# A minibinder for the β-sheet edge of a DUF1508 protein

The surface covered by this binder comprises the exposed edge of a β-sheet, the adjoining sheet face, several basic loop residues and part of a helix. It belongs to a DUF1508 domain-containing protein from Alphaproteobacteria.

Target sequence: MDPSHGKRRVLHSLESAERDRCVDIFMRPDGSFGFEAYRKDGEDGRGWYAIGGFEGVRYTSRLEAVAAARANVGWVDWDRHREELQNS

Starting binder, 91 residues: GPSESDLYFKLSTEYTSKSGNVYTITASIYENGYVEAEVIGENGEELAELIREKIREKVKKYPDGSDPAEVRADIFDAIDEAVEELEAAQQ

Folding the sequences together gives this model.
């Protein structure tokens, strides 16, 4: 278990058009950045769970994590969020 | 005011109510307990205030390191409740 796992700051949480998936771009307590894709399983009433396997990669900047998320997650309308992603 | 180093969870969504109204909503929760919400849409300022109130009620229950999926679900529950309350008041 990564000692820093429980205190992530989710800097951006962006949904798919169907609202059944999202991508989180986050900062860890050690100052590194990452991203992860999640899916909601509405049938059993459980919350969101990770589907991407991306969270193990560490980036040194938020913009690098955003670029990596955009390169790996095709079901988000990234252009709609451009201003937020550049200014945050 | 809040800084990016203080941000805990930020969510952006285009929300469609049961009545068909579309709201562009950004909600931000900060580590010091501060909550921001911005809403573009019909009665957006009133909706933003309701959203902030509902989120504050829900996030008081989180220990540090809460599961992001639970935080996201609670933000959407707050949005659902706020929109229903706002639109019911407009009848």
């Amino acid at each position: 278990m990564d000692p820093s796992h429980g205190k992530r700051r989710v800097l951006h949480s962006l949904e798919s058009a169907e609202r059944d998936r999202c991508v989180d771009i986050f900062m860890r307590p050690d100052g590194s950045f990452g991203f992860e894709a999640y899916r909601k399983d509405g049938e059993d009433g459980r919350g969101w769970y990770a589907i991407g396997g991306f969270e193990g990669v560490r980036y040194t900047s938020r913009l690098e994590a955003v670029a990596a998320a955009r390169a790996n997650v095709g079901w988000v309308d990234w252009d709609r969020h451009r201003e937020e992603l550049q200014n945050s | 005011g809040p800084s990016e180093s203080d941000l805990y969870f930020k969510l952006s969504t285009e929300y469609t109510s049961k009545s068909g109204n579309v709201y562009t909503i950004t909600a931000s929760i900060y580590e010091n307990g501060y909550v921001e919400a911005e809403v573009i849409g019909e009665n957006g300022e009133e909706l933003a205030e309701l959203i902030r109130e509902k989120i504050r009620e829900k996030v008081k229950k989180y220990p540090d390191g809460s599961d992001p999926a639970e935080v996201r679900a609670d933000i959407f529950d707050a949005i659902d409740e706020a929109v229903e309350e706002l639109e019911a008041a407009q009848q």

The binder's first strand pairs with the target's sheet through backbone hydrogen bonds to target Val10 and Ser13, while its second helix lies over target Cys22, Asp24 and Trp48. All structures here, and all judgments of whether binding rises, falls or holds, come from computation rather than measurement. Each mutant carries one replacement in the best binder so far, called the incumbent, and is compared with it.

## The paired strand and neighboring loops

The first replacement is Glu31 to Ala. In the starting binder, this loop glutamate lies against target Arg9 and forms a salt bridge with it. The predicted verdict is an equivalent binder, so the starting design remains the incumbent. Alanine only grazes Arg9, which suggests that the salt bridge adds little, as is common for charge pairs exposed to water.

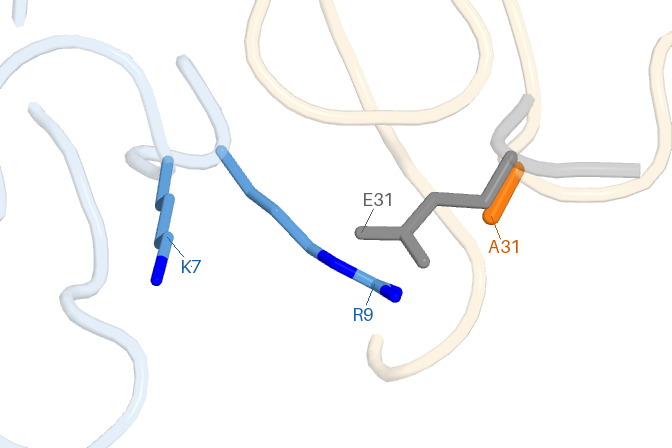
Binder Glu31 to Ala near target Lys7 and Arg9, with the old side chain in gray, the new one in orange and target residues in blue. These views use one predicted model apiece and draw its polar contacts as dashes; a bond that most other predictions lack is treated as absent in the text.

Tyr8 to Ala alters a strand residue whose backbone hydrogen-bonds to that of target Val10. With this replacement applied, binding is expected to be maintained, and the incumbent stays. Alanine makes the same backbone bond, so the position appears to contribute through its main chain.

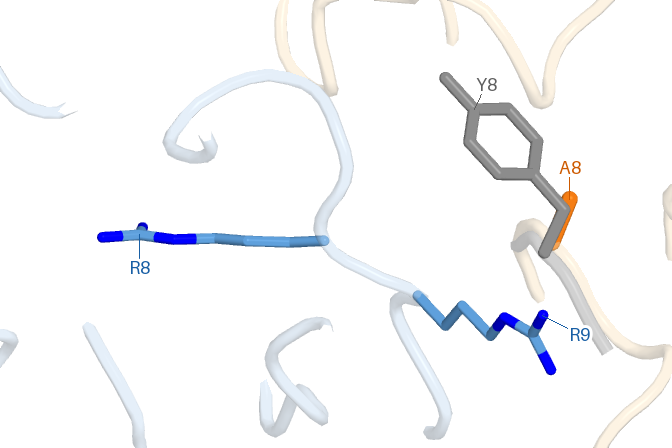
Binder Tyr8 to Ala, shown with target Arg8 and Arg9.

Farther along the strand, Thr13 to Tyr exchanges a residue that hydrogen-bonds to target Glu15. For predicted binding, the replacement is detrimental, and threonine is kept. The mutant cannot be placed reliably on the target, so its contacts are unknown. The large ring may be hard to accommodate, but that is conjecture.

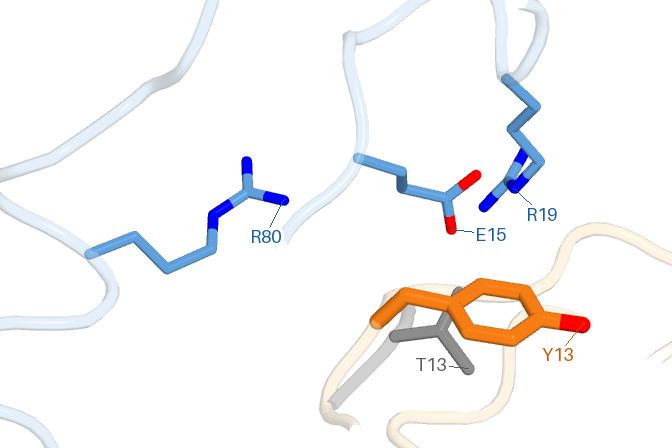
Binder Thr13 to Tyr, with target Glu15, Arg19 and Arg80.

Ser12 to Thr adds a methyl group to a residue that pairs with the backbone of target Ser13 and hydrogen-bonds to target Glu84. The computed verdict is an improved binder, and this mutant becomes the incumbent. Threonine makes the same bonds, so the contacts do not explain the gain. Because β-branched residues favor extended conformations, it may steady the strand for pairing.

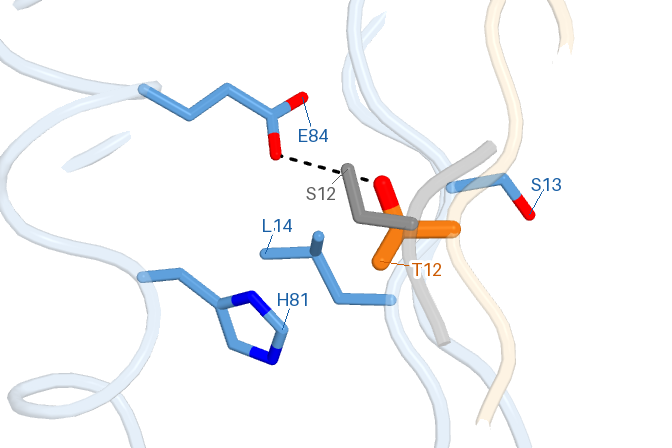
Binder Ser12 to Thr among target Ser13, Leu14, His81 and Glu84.

In the loop before the strand, Asp6 to Thr removes a carboxylate that rests against target Arg9 in a salt bridge. With threonine in place, modelled binding is reduced, and the mutant is set aside. The new side chain still touches Arg9 but cannot pair with its charge, and a new backbone bond between binder Ser66 and target Gly6 does not compensate. Asp6 seems a more important partner for this arginine than binder Glu31.

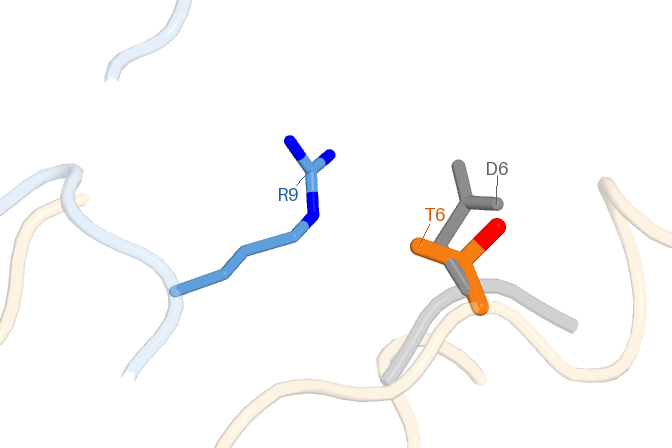
Binder Asp6 to Thr beside target Arg9.

## Contacts with the target's loops and helix

Gly65 to Ile places a side chain in the loop before the binder's second helix. The glycine bonds to the backbone of target Gly6 in the starting model but has no persistent contact in the incumbent. The replacement is predicted to be neutral and is not adopted. Isoleucine lies against target Gly6 and Lys7, and binder Thr12 now meets target His81. Contacts with the target's probably mobile N-terminal segment may be worth little.

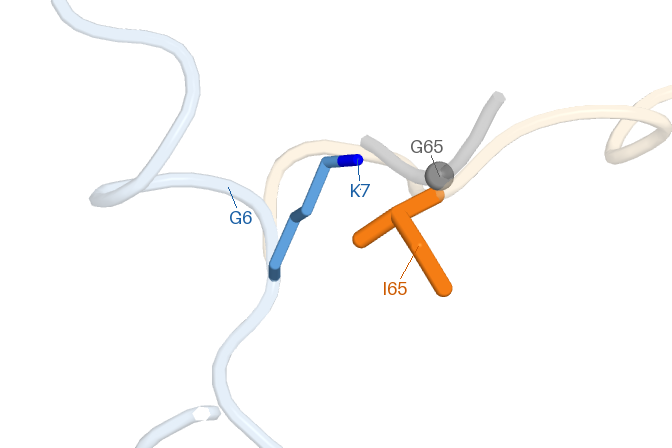
Binder Gly65 to Ile, with target Gly6 and Lys7.

Within the second helix, Ala73 to Met lengthens a side chain that sits against target Arg46. The prediction is an impaired binder, so alanine stays. Methionine touches the same arginine and finds no new partner. The contacts leave the loss unexplained, although confining a long, flexible side chain could carry a cost.

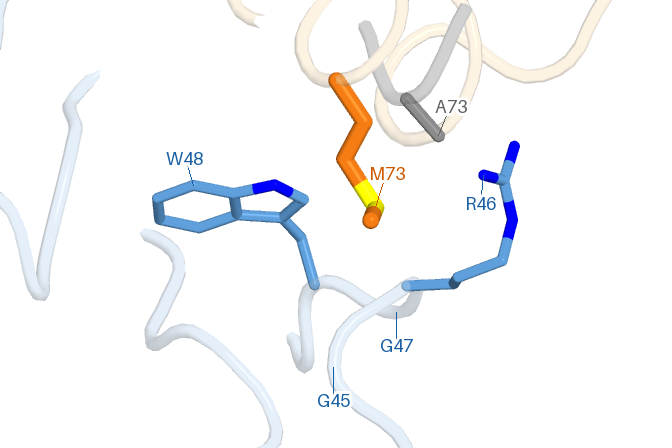
Binder Ala73 to Met near target Gly45, Arg46, Gly47 and Trp48.

Glu14 to Phe changes a strand residue that forms a salt bridge with target Arg80 and, through its backbone, a hydrogen bond with target Arg19. With this replacement, predicted binding is greatly enhanced, and the mutant, carrying Thr12 and Phe14, becomes the incumbent. The ring rests on Arg80 and His81 of the target helix, and binder Thr12 also gains contact with His81. Arginine and histidine both offer flat surfaces, and covering them probably repays more than the exposed salt bridge does.

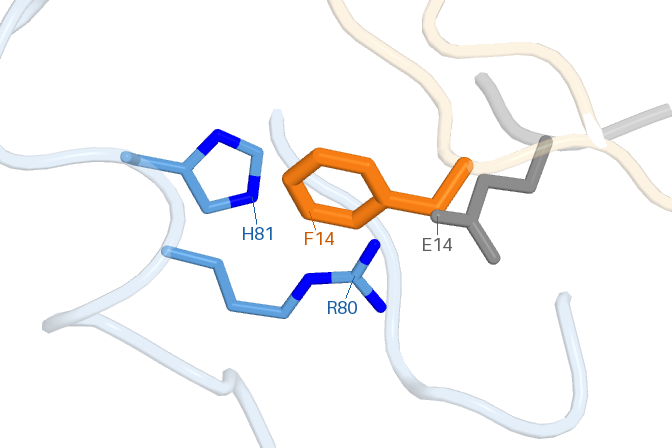
Binder Glu14 to Phe beside target Arg80 and His81.

Glu31 to Asp shortens the acidic loop residue that leans on target Arg9 and pairs with its charge. For computed binding, the replacement is neutral, and glutamate is retained. Aspartate forms salt bridges with target Lys7 and Arg9, while the backbone of binder Leu7 gains a hydrogen bond to Arg9. As with alanine here, the result suggests that charge pairing from this position matters little.

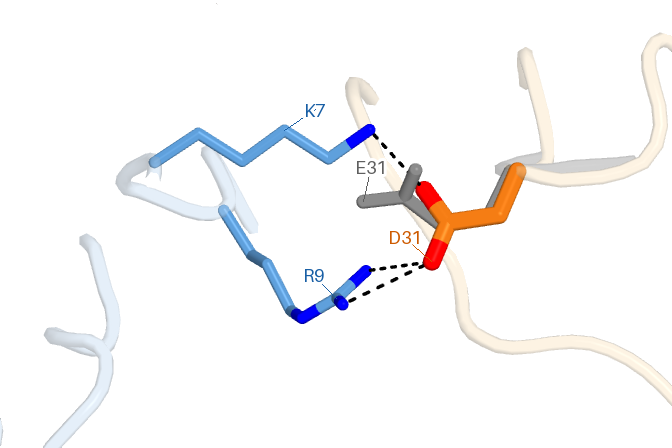
Binder Glu31 to Asp, with target Lys7 and Arg9.

Ser66 to Ala removes the hydroxyl from a loop residue that has no lasting contact with the target. The modelled verdict is an equivalent binder, leaving the incumbent unchanged. Alanine also stays clear of the target, so there is presumably little to gain or lose.

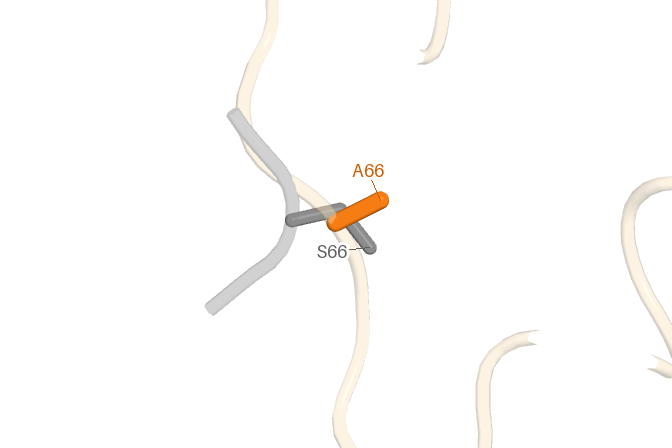
Binder Ser66 to Ala, with no target residue near enough to be drawn.

## The sheet face and its rim

Leu11 to Met alters a strand side chain in contact with target Ser13. With methionine present, binding is expected to weaken, and leucine is kept. The contact with Ser13 persists, so the interface offers no clear explanation. The branched, less flexible leucine may simply fill this space better.

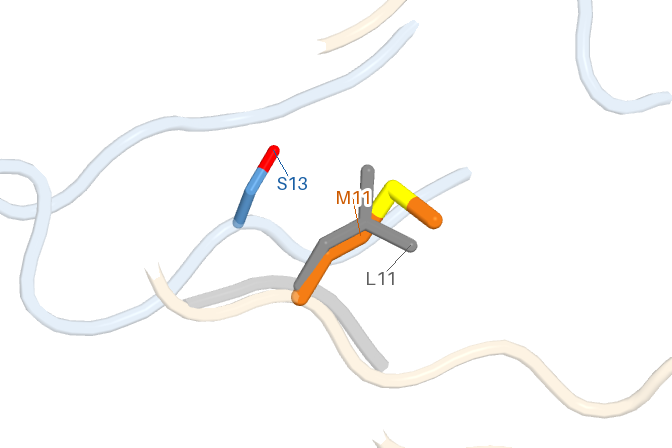
Binder Leu11 to Met next to target Ser13.

Asp80 to Gly removes a side chain from the second helix that has no regular partner on the target. The replacement is detrimental to predicted binding and is discarded. Glycine finds no partner either, but contacts shift elsewhere. Binder Pro68, Arg72 and Phe76 gain contact with target Arg8, Tyr38 and Trp48, respectively. Binder Arg72 loses its hydrogen bond to target Ser13, and binder Ala73 and Asp74 part from target Arg46. One plausible cause of the decline is glycine's tendency to destabilize helices.

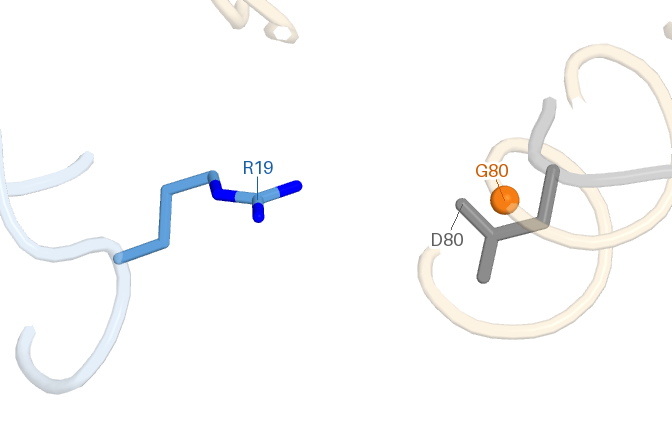
Binder Asp80 to Gly, shown with target Arg19.

Tyr15 to Thr shrinks a strand residue that lies against target Arg19. This mutant is computed to be an equivalent binder, and tyrosine stays. Threonine keeps the contact and adds a hydrogen bond to Arg19, perhaps offsetting the loss of the ring. The same distant shifts seen with Gly80 recur here without penalty, so they are unlikely to explain that mutant's decline by themselves.

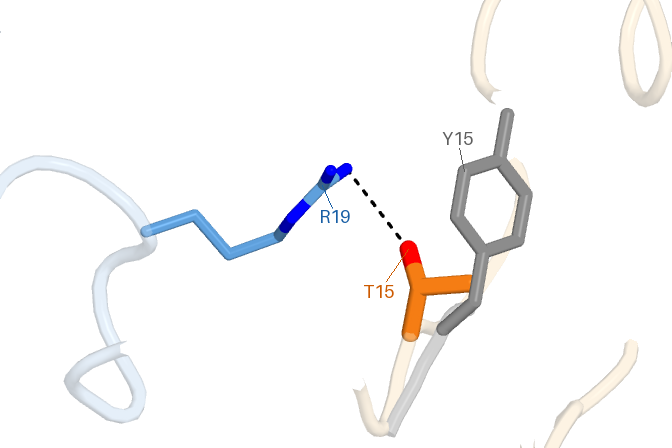
Binder Tyr15 to Thr beside target Arg19.

Near the start of the second helix, Ala69 to Asn changes a residue whose methyl group touches target Trp48. With asparagine in place, predicted binding is enhanced, and Asn69 joins Thr12 and Phe14 in the incumbent. It contacts both target Tyr38 and Trp48 and hydrogen-bonds to the Trp48 backbone. Binder Pro68 also meets target Arg8, and binder Phe76 meets Trp48. The amide probably helps by combining broader packing with a bond to a well-positioned main-chain group.

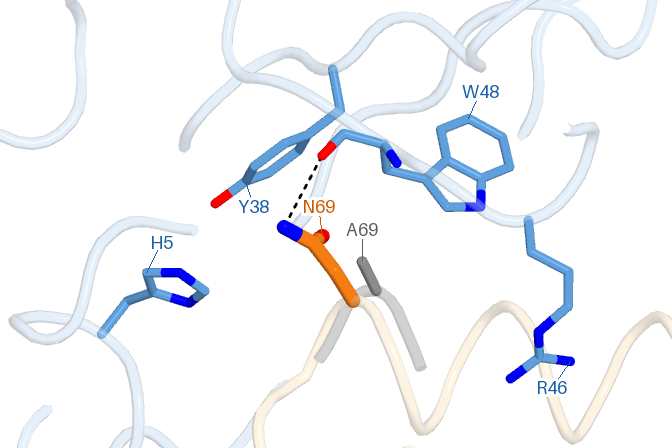
Binder Ala69 to Asn among target His5, Tyr38, Arg46 and Trp48.

Thr13 to Leu puts a purely nonpolar side chain where threonine hydrogen-bonds to target Glu15. For modelled binding, this is detrimental, and the incumbent stands. Leucine touches target Glu15 and Arg19 but lacks the hydrogen bond. Binder Asp80 gains a salt bridge to Arg19, while binder Leu11 loses contact with target Ser13. Since tyrosine also fares worse, the position seems to suit a small, β-branched residue able to bond to Glu15.

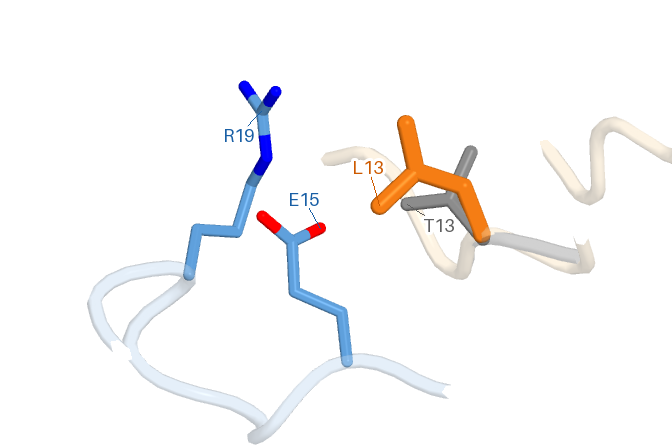
Binder Thr13 to Leu, with target Glu15 and Arg19.

Gly65 to Asp introduces a charge at a loop position that now just brushes target Gly6 and Lys7. The predicted verdict is an equivalent binder, and glycine remains. Aspartate makes only glancing contact with Gly6 and no salt bridge to Lys7. Together with the isoleucine result, this points to a tolerant, peripheral position.

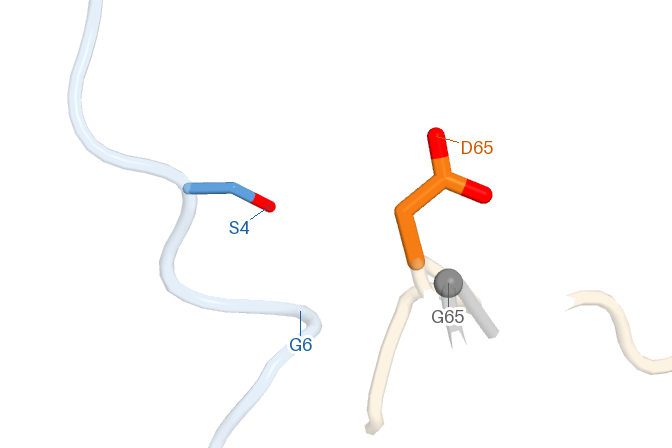
Binder Gly65 to Asp near target Ser4 and Gly6.

Arg72 to His alters a helix residue that forms a salt bridge with target Asp24, hydrogen-bonds to target Ser13 and lies across target Cys22 and Trp48. With histidine substituted, computed binding is reduced, so arginine is kept. Histidine still touches Cys22 and Trp48, but it offers Asp24 only a hydrogen bond and loses the bond to Ser13. Added packing of binder Thr13 against target Glu15 and a salt bridge from binder Asp80 to target Arg19 do not make up the difference. The site probably needs arginine's reach and charge.

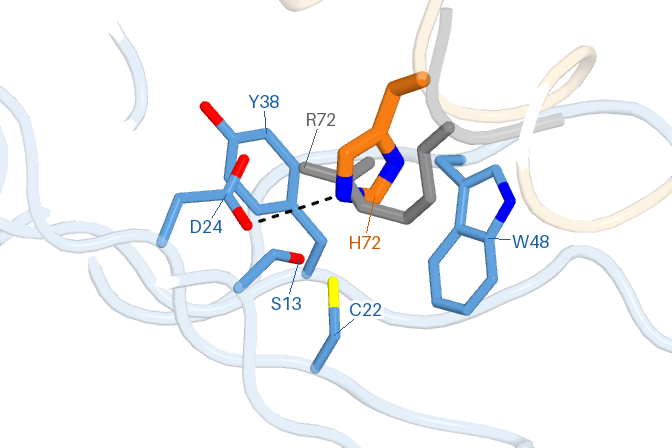
Binder Arg72 to His among target Ser13, Cys22, Asp24, Tyr38 and Trp48.

## Where the strand meets the target helix

Phe14 to His substitutes a smaller, polar ring for the one covering target Arg80 and His81. For predicted binding, the replacement is neutral, and phenylalanine stays. Histidine gives up His81 but both rests against Arg80 and hydrogen-bonds to it, apparently an even trade. The flat ring common to both residues may be their advantage over glutamate.

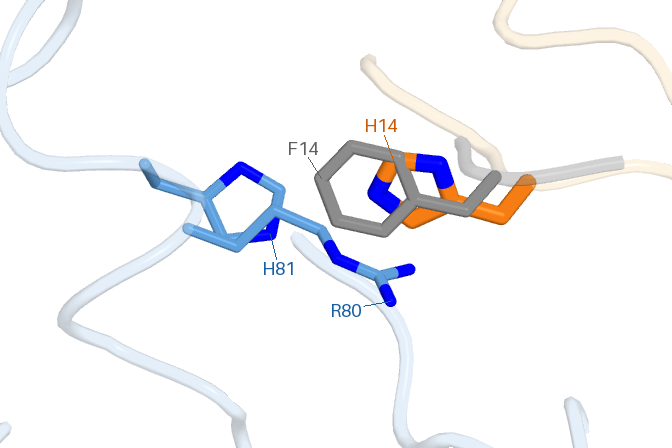
Binder Phe14 to His beside target Arg80 and His81.

## The interface as a whole

The best design combines Ser12 to Thr, Glu14 to Phe and Ala69 to Asn. It is predicted to bind far better than the starting binder, and its interface is modelled with confidence.

Final sequence: GPSESDLYFKLTTFYTSKSGNVYTITASIYENGYVEAEVIGENGEELAELIREKIREKVKKYPDGSDPNEVRADIFDAIDEAVEELEAAQQ

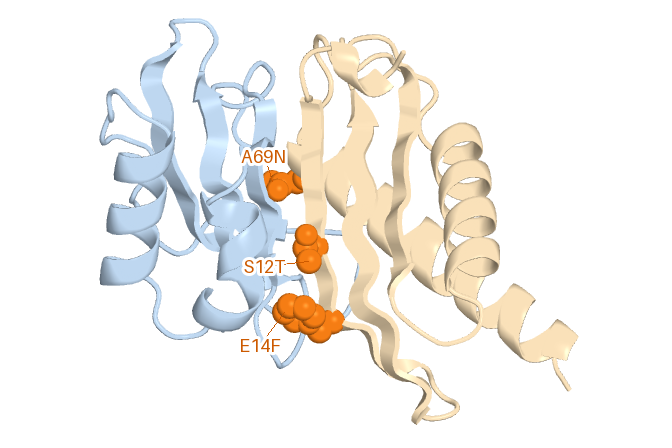
The final complex, with the target in pale blue, the binder in pale orange and the side chains that differ from the start as orange spheres.

The predictions favor a binder that extends the target's sheet, pairing the backbone of binder positions 8, 10 and 12 with target Val10 and Ser13. Along that strand they prefer leucine at 11, threonine at 12 facing target His81 and Glu84, and threonine at 13 facing target Glu15. The largest predicted gain comes from an aromatic ring at 14 against the target helix, where phenylalanine and histidine serve about equally.

On the binder's second helix, they favor asparagine at 69 for target Tyr38 and Trp48, arginine at 72 for target Asp24 and Ser13, and a small residue at 73 beside target Arg46. In the N-terminal loop, they favor aspartate at 6 to pair with target Arg9. Binder positions 8, 15, 31, 65 and 66 tolerate the replacements tried, and extra contacts there bring no predicted benefit. The predictions disfavor bulky residues at 13, methionine at 11 or 73, loss of charge at 6 or 72, and glycine within the helix at 80.